# Mutating a minibinder against a Brevibacillus reuszeri thioredoxin family protein

The target is a thioredoxin family protein from Brevibacillus reuszeri, possibly a single domain of it.

Target sequence: MSNGTIIEMSASNFREIVSNRKMTLINFTEASGTSKELEQVLQGMAQELSDRYVIGNLDVHQSLENKKLVYDYGVMDVPTLLLFFDGVLIKKIKGRTLEDLRGELSGKNWWDLK

Starting binder: SIVEELYRILKALARIYEAVDSLYYLYVYYNPGGSKRVTELFEKIEDALSELLIEVLNAMMEEEEEEED

Structure prediction before any mutation:
């Protein structure tokens, strides 16, 4: 399966997915917890940046194991975006507003010097 | 190699970031409605650490491209 879509993540596949040499952006969320605008941005990233990013979605209430991940990474509010590279947490993005996400991503080019 | 040293720095910064985030989480957990000043300080520290992590990652990726050439 290509990385052109948002991957549904859980505690069971979390370590495997974040341990890649791409950026992995994970939306920790709940039912109706992700605005339509944020969802569209994440879907666009999954389609346009699939060679550099893996985009995941994780329902914090799906299992006790998912709740343990929430606890381990100190996710206090949803949605919260966690950015990983090769298993290393790079940034926690409080995803309450689209402007925060756009500011973090659109003005930065972590892999491309242009 | 420079890349290996940068990766060690990246991992060390990540440990610091995780420790600060753990403290922030504990503060919020035990102090619901806690001080806005304290939470703003934690946010600033985390933002700075994330910026350092990103800078090291960018430097590491740039060095990998140069070493392969």
């Amino acid at each position: 399966m290509s990385n052109g879509t948002i991957i549904e993540m859980s505690a069971s596949n979390f370590r495997e997915i974040v341990s890649n040499r791409k950026m992995t952006l994970i939306n920790f969320t709940e039912a109706s917890g992700t605005s339509k605008e944020l969802e569209q941005v994440l879907q666009g990233m999954a389609q346009e940046l699939s060679d550099r990013y893996v985009i995941g979605n994780l329902d914090v209430h799906q299992s006790l194991e998912n709740k343990k991940l929430v606890y381990d990474y100190g996710v206090m509010d949803v949605p919260t975006l966690l950015l990983f590279f090769d298993g290393v947490l790079i940034k926690k993005i409080k995803g309450r507003t689209l402007e925060d996400l756009r500011g973090e991503l659109s003005g930065k080019n972590w892999w491309d010097l242009k | 190699s420079i890349v290996e040293e940068l990766y060690r720095i990246l991992k060390a910064l990540a440990r610091i970031y995780e420790a600060v985030d753990s403290l922030y989480y504990l503060y919020v957990y035990y102090n619901p409605g806690g001080s806005k000043r304290v939470t703003e300080l934690f946010e600033k520290i985390e933002d700075a650490l994330s910026e350092l992590l990103i800078e090291v990652l960018n430097a590491m990726m740039e060095e990998e491209e140069e070493e392969e050439d």

All structures here are predicted, and every statement about binding is computed from their interfaces rather than measured.

1. L53E is predicted to diminish binding sharply. In the parent, the starting design, L53 of the binder's second helix rests against I90 on a target strand. The mutant cannot be placed on the target with confidence. A likely reason is that glutamate would have to shed water beside a hydrocarbon side chain that offers nothing to its charge.

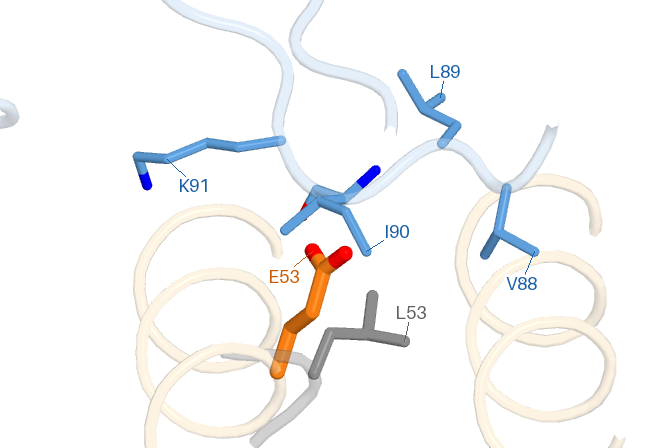
L53E, laid onto the parent's pose near target V88 to K91, with the old side chain gray, the new one orange and target residues blue. These views use one predicted model apiece and draw its polar contacts as dashes; the discussion ignores those that don't recur across predictions.

2. I54D with M61F, both in the second helix, ranks lower. D54 trades isoleucine's nonpolar contacts with target I90 and W110 for salt bridges to target K91 and K108, while position 61 moves from target F85 to W110. The binder shifts, and its S50 loses a hydrogen bond to the backbone of target I90. New salt bridges evidently need not improve a design, though either mutation could be responsible.

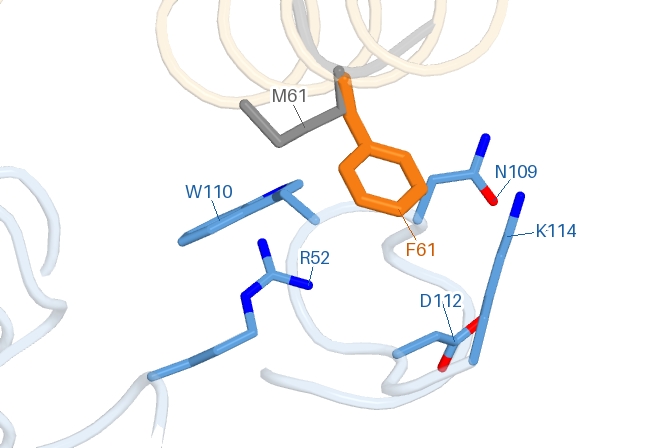
M61F, with the parent laid onto the new pose, near target N109, W110 and D112.

3. With Y17D, D21Y, Y24L and I54S, predicted binding is far weaker, and no reliable pose emerges. In the parent, Y17 of the first helix lies across target L89, I90 and K91 and hydrogen-bonds to the backbone of K92. Losing that ring is a plausible cause, but the mutant also gives up the D21 salt bridge to target K92 and the nonpolar side chain at 54.

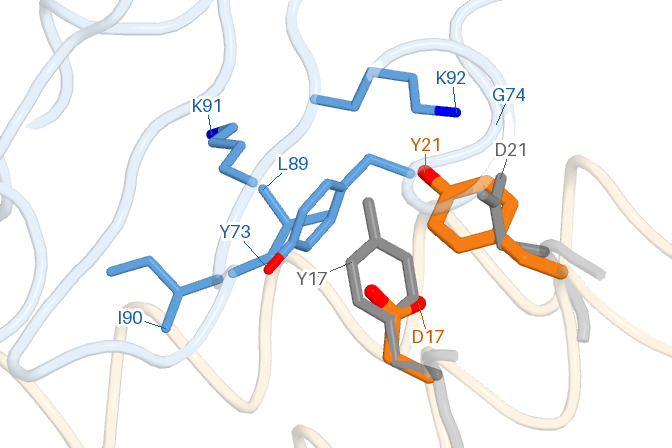
D21Y and Y17D near target Y73, G74 and L89 to K92.

4. D21S is predicted to boost binding greatly. This first-helix residue swaps its salt bridge with target K92 for a hydrogen bond. Nearby, binder E18 now meets target Y73 and binder Y25 reaches target V70 and V75, although the second helix loses some contacts. A small, neutral side chain may let the first helix settle closer to the target. This mutant becomes the parent.

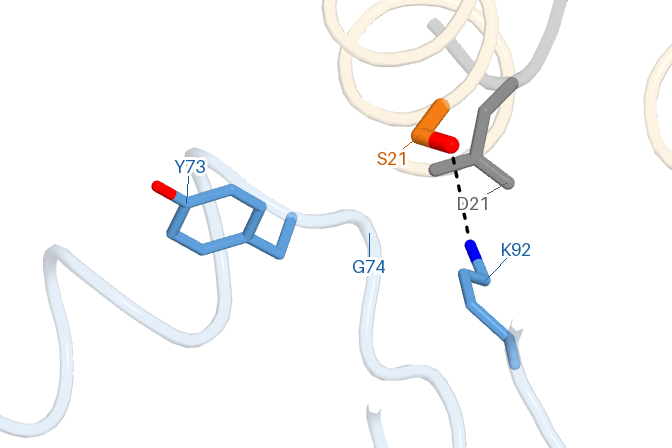
D21S beside target Y73, G74 and K92.

5. E18R with L53Y ranks far lower. R18 stays against target Y73 and adds a hydrogen bond to the backbone of D72, and Y53 still touches target I90. However, binder Y25 loses target V70 and V75, and binder M61 loses target F85. The larger side chains may hold the helices slightly off the surface, but their effects cannot be separated.

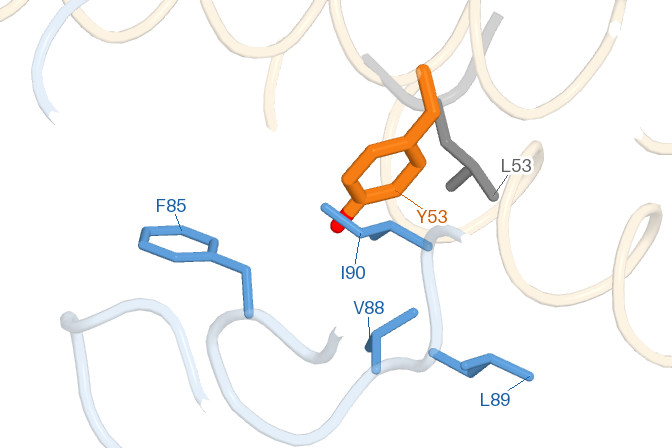
L53Y near target F85, V88, L89 and I90.

6. Together, S22T, Y25W, I54V and M60Q are expected to hurt. In the first helix, T22 gains contact with target Y71 and a hydrogen bond to the backbone of D72, but W25 misses target V70 and V75, which tyrosine reached. In the second, V54 keeps contact with target W111, while Q60 loses a faint one with F85. Binder Y7 also loses its hydrogen bond to target D86. No single culprit can be identified.

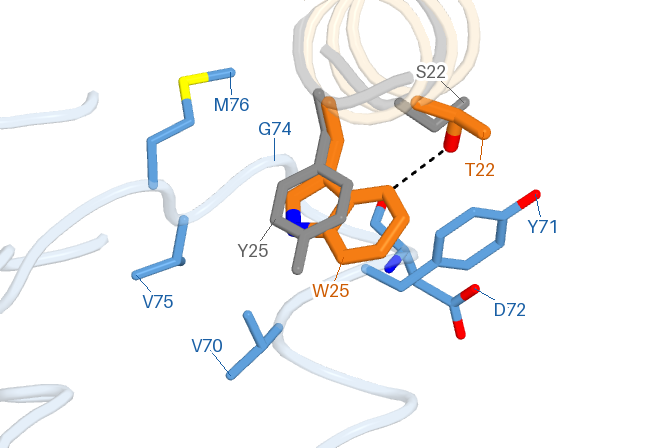
Y25W and S22T near target V70 to D72 and G74 to M76.

7. Predicted binding is stronger with S22Q and L26E. Both sit in the first helix, where S22 only grazed target Y71 and D72 and L26 had no lasting contact. Q22 lies against both of those helical target residues and hydrogen-bonds to the backbone of D72, while E26 touches and hydrogen-bonds to target Y71. Long polar side chains seem to suit this edge of the site. Both mutations pass into the new parent.

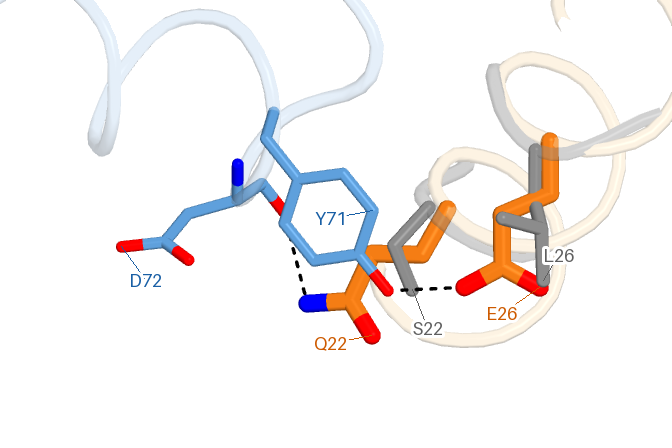
S22Q and L26E beside target Y71 and D72.

8. The mutant with K11R, A14S, E18I and M61L ranks higher. In the first helix, S14 replaces alanine's contact with target V88 with a hydrogen bond to the backbone of L89, and I18 spans target Y73 and L89, where glutamate met only Y73. Binder L10 also gains target V88 and I90. R11 and L61 contact much the same residues as their predecessors. Positions 14 and 18 offer the likeliest explanation, though neither is isolated. All four mutations carry forward into the parent.

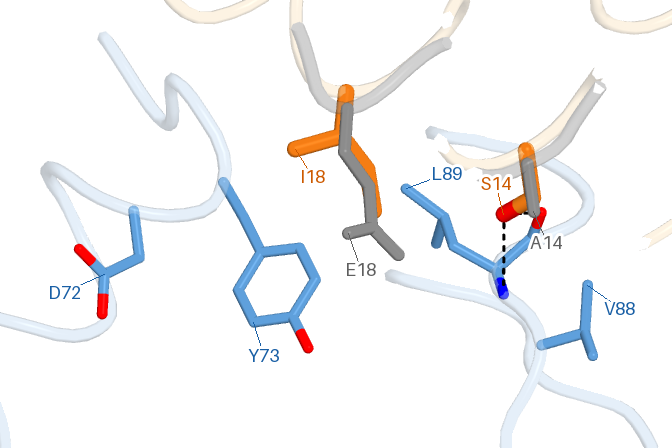
E18I and A14S near target D72, Y73, V88 and L89.

9. Y25W with L57D is predicted to be harmful. W25 again fails to reach target V75. In the second helix, L57 spanned target F85 and I90, whereas D57 touches only F85, and binder Y17 loses I90 as well. A carboxylate is probably a poor match for this nonpolar patch, although the tryptophan may share the blame.

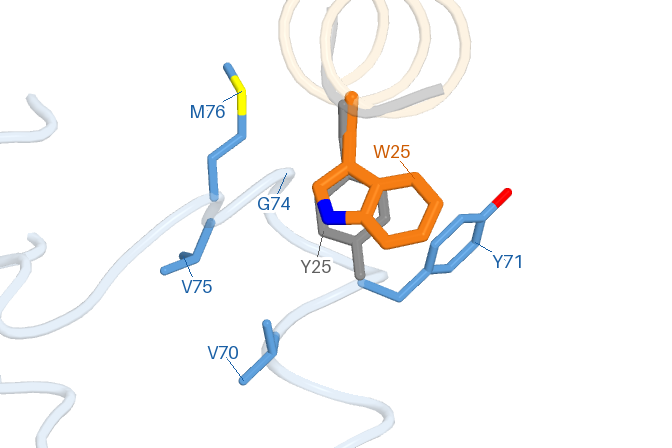
Y25W near target V70, Y71 and G74 to M76.

10. S50Q weakens predicted binding. Serine in the second helix hydrogen-bonds to the backbone of target I90, while the longer glutamine bonds to the backbone of K92 instead. Binder Y17 loses target I90 and K91, and binder E43 loses its salt bridge to target K94. Serine's short reach seems to secure the strand while leaving room for Y17.

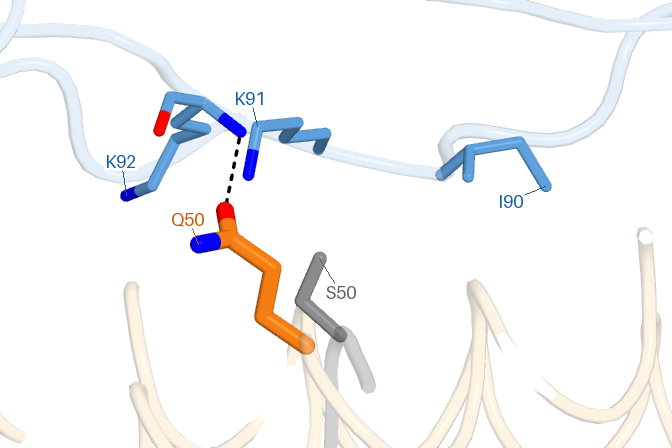
S50Q beside target I90, K91 and K92.

11. Y7F is predicted to be harmless, ranking about level with the parent. Near the start of the first helix, Y7 hydrogen-bonds to the side chain and backbone of target D86, in a loop. Phenylalanine lacks the hydroxyl but leans on target D86 and V88. Either that contact compensates or the hydrogen bonds are worth little. The parent keeps Y7.

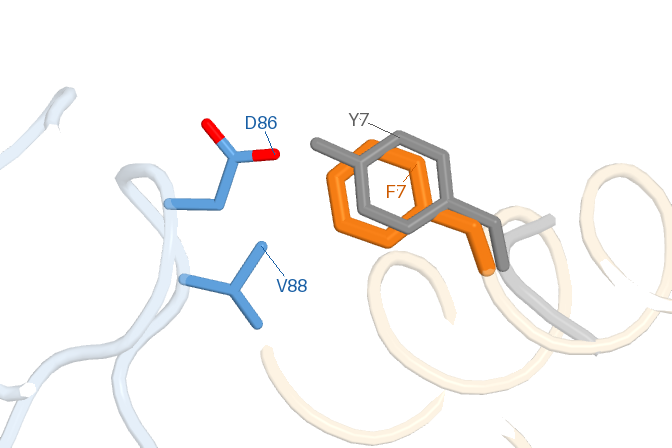
Y7F beside target D86 and V88.

12. L57F ranks lower. The ring retains leucine's contacts with target F85 and I90 and adds M23 and W110. One turn along the helix, however, binder L61 loses target F85 and picks up L113. The extra bulk may displace this neighbor, a reminder that touching more residues does not guarantee a better fit.

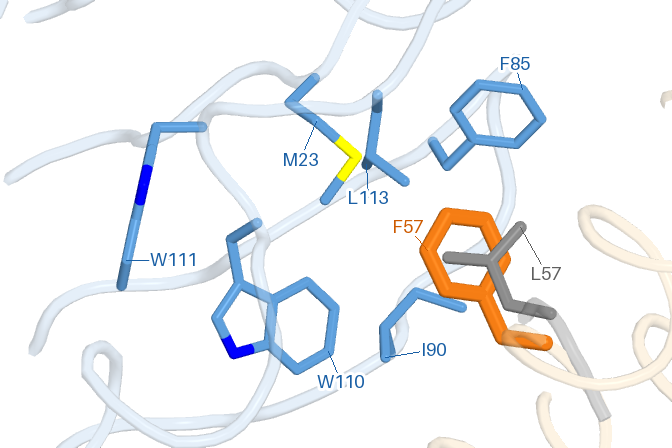
L57F among target M23, F85, I90, W110, W111 and L113.

13. S21E with N58R is expected to hurt. E21 restores a salt bridge to target K92, but binder Y17 loses its side-on contact with that lysine. In the second helix, R58 gives up asparagine's contact with target N109 and finds no steady partner. The result fits the earlier preference for serine over an acid at 21, though N58R may contribute.

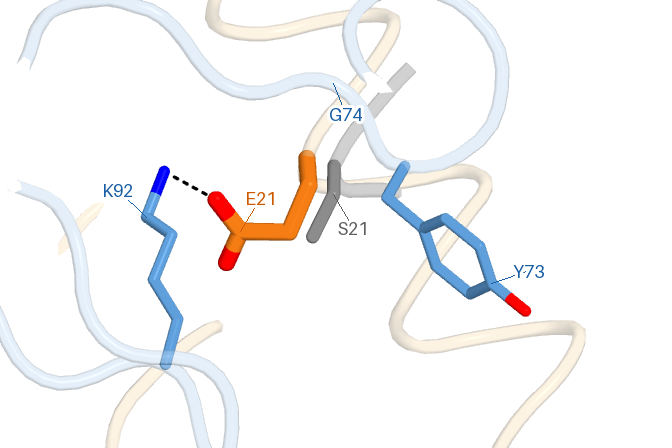
S21E beside target Y73, G74 and K92.

14. Combining Y7F, L10F, S50A and L61F is predicted to diminish binding. A50 cannot hydrogen-bond to the backbone of target I90. F10 adds target F85 to its contacts, and F61 keeps target F85 and W110, but binder L57 loses target I90 and Y17 no longer lies against target K92. Since Y7F alone made little difference, the missing serine hydroxyl or crowding by the other rings is more suspect.

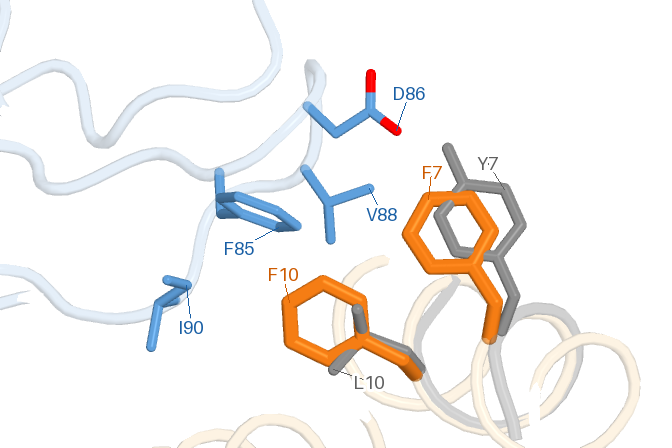
L10F and Y7F near target F85, D86, V88 and I90.

15. Predicted binding is much weaker with Y17Q and E46Q. Tyrosine covered target L89 through K92, whereas Q17 makes only a hydrogen bond to the backbone of I90. In the second helix, neutral Q46 forfeits glutamate's salt bridges to target K92 and K94. Binder S21 and S50 lose their hydrogen bonds too. The ring, the charge or both appear to hold this region together.

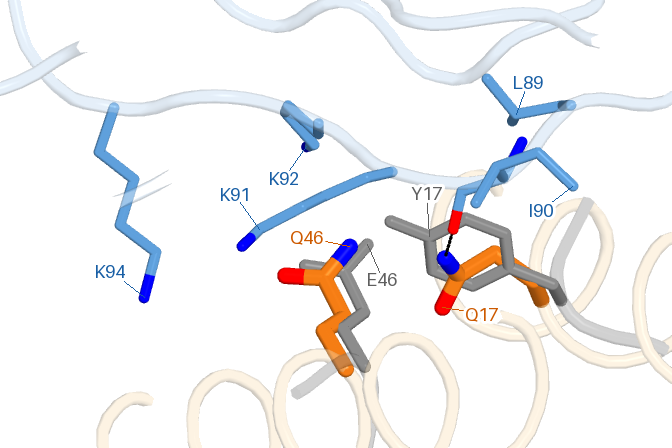
Y17Q and E46Q near target L89 to K92 and K94.

16. Y25R leaves predicted binding about unchanged. Arginine gives up target Y71 but still lies along the target loop at G74 and M76, and it hydrogen-bonds to the backbone of V75. Its long carbon chain and polar tip seem able to stand in for the ring. The parent retains Y25.

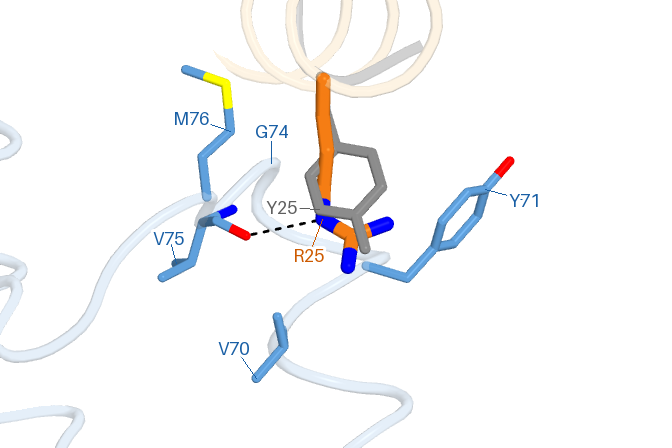
Y25R near target V70, Y71 and G74 to M76.

17. I18F with L61M ranks far lower. F18 touches target D72 and Y73 but abandons L89, and binder L10 loses target I90. M61, the starting residue, keeps the same partners as leucine, target F85 and W110. The contacts therefore point toward position 18, where a ring may fit less well than branched isoleucine, but they do not fully explain so large a drop.

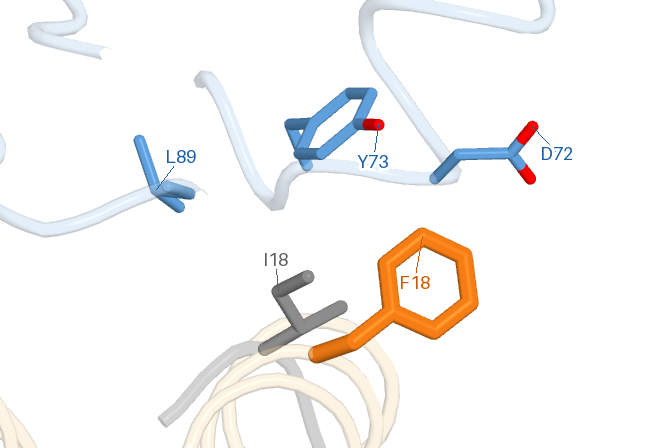
I18F near target D72, Y73 and L89.

18. S14G, I18Y, S21T and L53G are together predicted to be harmful. G14 loses the hydrogen bond to the backbone of target L89, Y18 leaves L89 just as F18 did, and G53 no longer reaches target I90. Glycine also tends to destabilize helices. T21 keeps the hydrogen bond to target K92 and adds one to the backbone of Y73, but its own effect is masked by the other mutations.

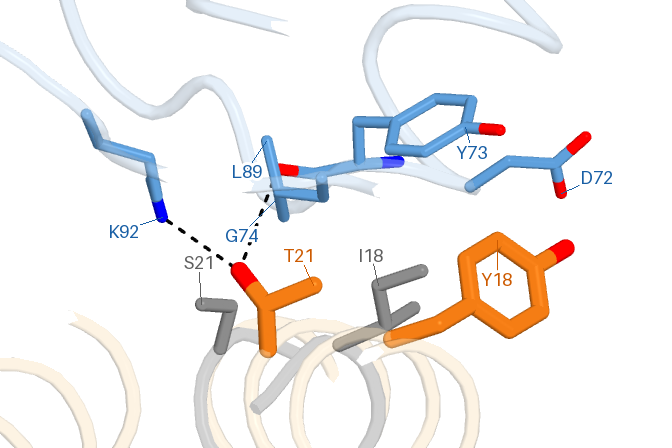
S21T and I18Y near target D72 to G74, L89 and K92.

19. With S14M, S21I, L53F and L57E, predicted binding is far weaker, and the binder's position becomes too uncertain to assign contacts. The mutant removes the serine hydroxyls that bonded to target L89 and K92, enlarges the residue facing target I90, and brings a charge to the site that faced target F85 and I90. Any of these could disrupt the fit.

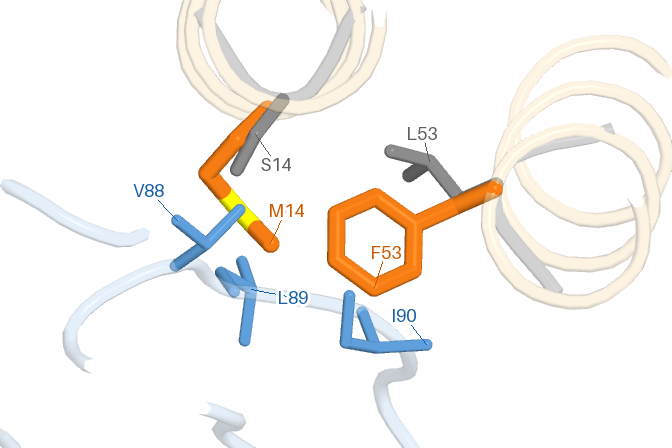
S14M and L53F, laid onto the parent's pose, near target V88, L89 and I90.

The best design overall is mutant 8, which carries K11R, A14S, E18I, D21S, S22Q, L26E and M61L. It ranks far above the starting design, and its interface is predicted with confidence.

Final binder: SIVEELYRILRALSRIYIAVSQLYYEYVYYNPGGSKRVTELFEKIEDALSELLIEVLNAMLEEEEEEED

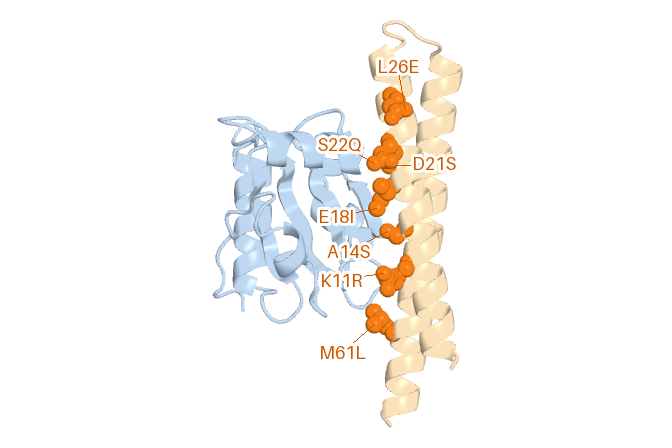
The final complex, with the target pale blue, the binder pale orange and the side chains that differ from the start as orange spheres.

The predictions favor a binder that covers the target's V88 to K92 strand with both helices. Binder Y17 lies along it, while the serines at 14 and 50 hydrogen-bond to its backbone. Around target F85, I90 and W110, they favor medium-sized nonpolar side chains, with leucine at binder positions 10, 53, 57 and 61. Isoleucine at 18 links the strand to target Y73.

At binder position 21, serine gives the clearest isolated gain in predicted binding. Long polar residues at 22 and 26 suit target Y71 and D72, and binder E43, E46 and E64 pair with target K92, K94 and R21, although these contacts are not tested singly. There is some freedom at 7, which accepts phenylalanine, and at 25, which accepts arginine.

The predictions argue against charge at 53, an acid at 21, glutamine at 50 and phenylalanine at 57. Less directly, because the evidence comes from combined mutations, they discourage replacing Y17, putting rings at 18 or 53, and placing an acid at 57. Above all, they favor side chains that fit without disturbing their neighbors' contacts, even over ones that add a salt bridge or touch more of the target.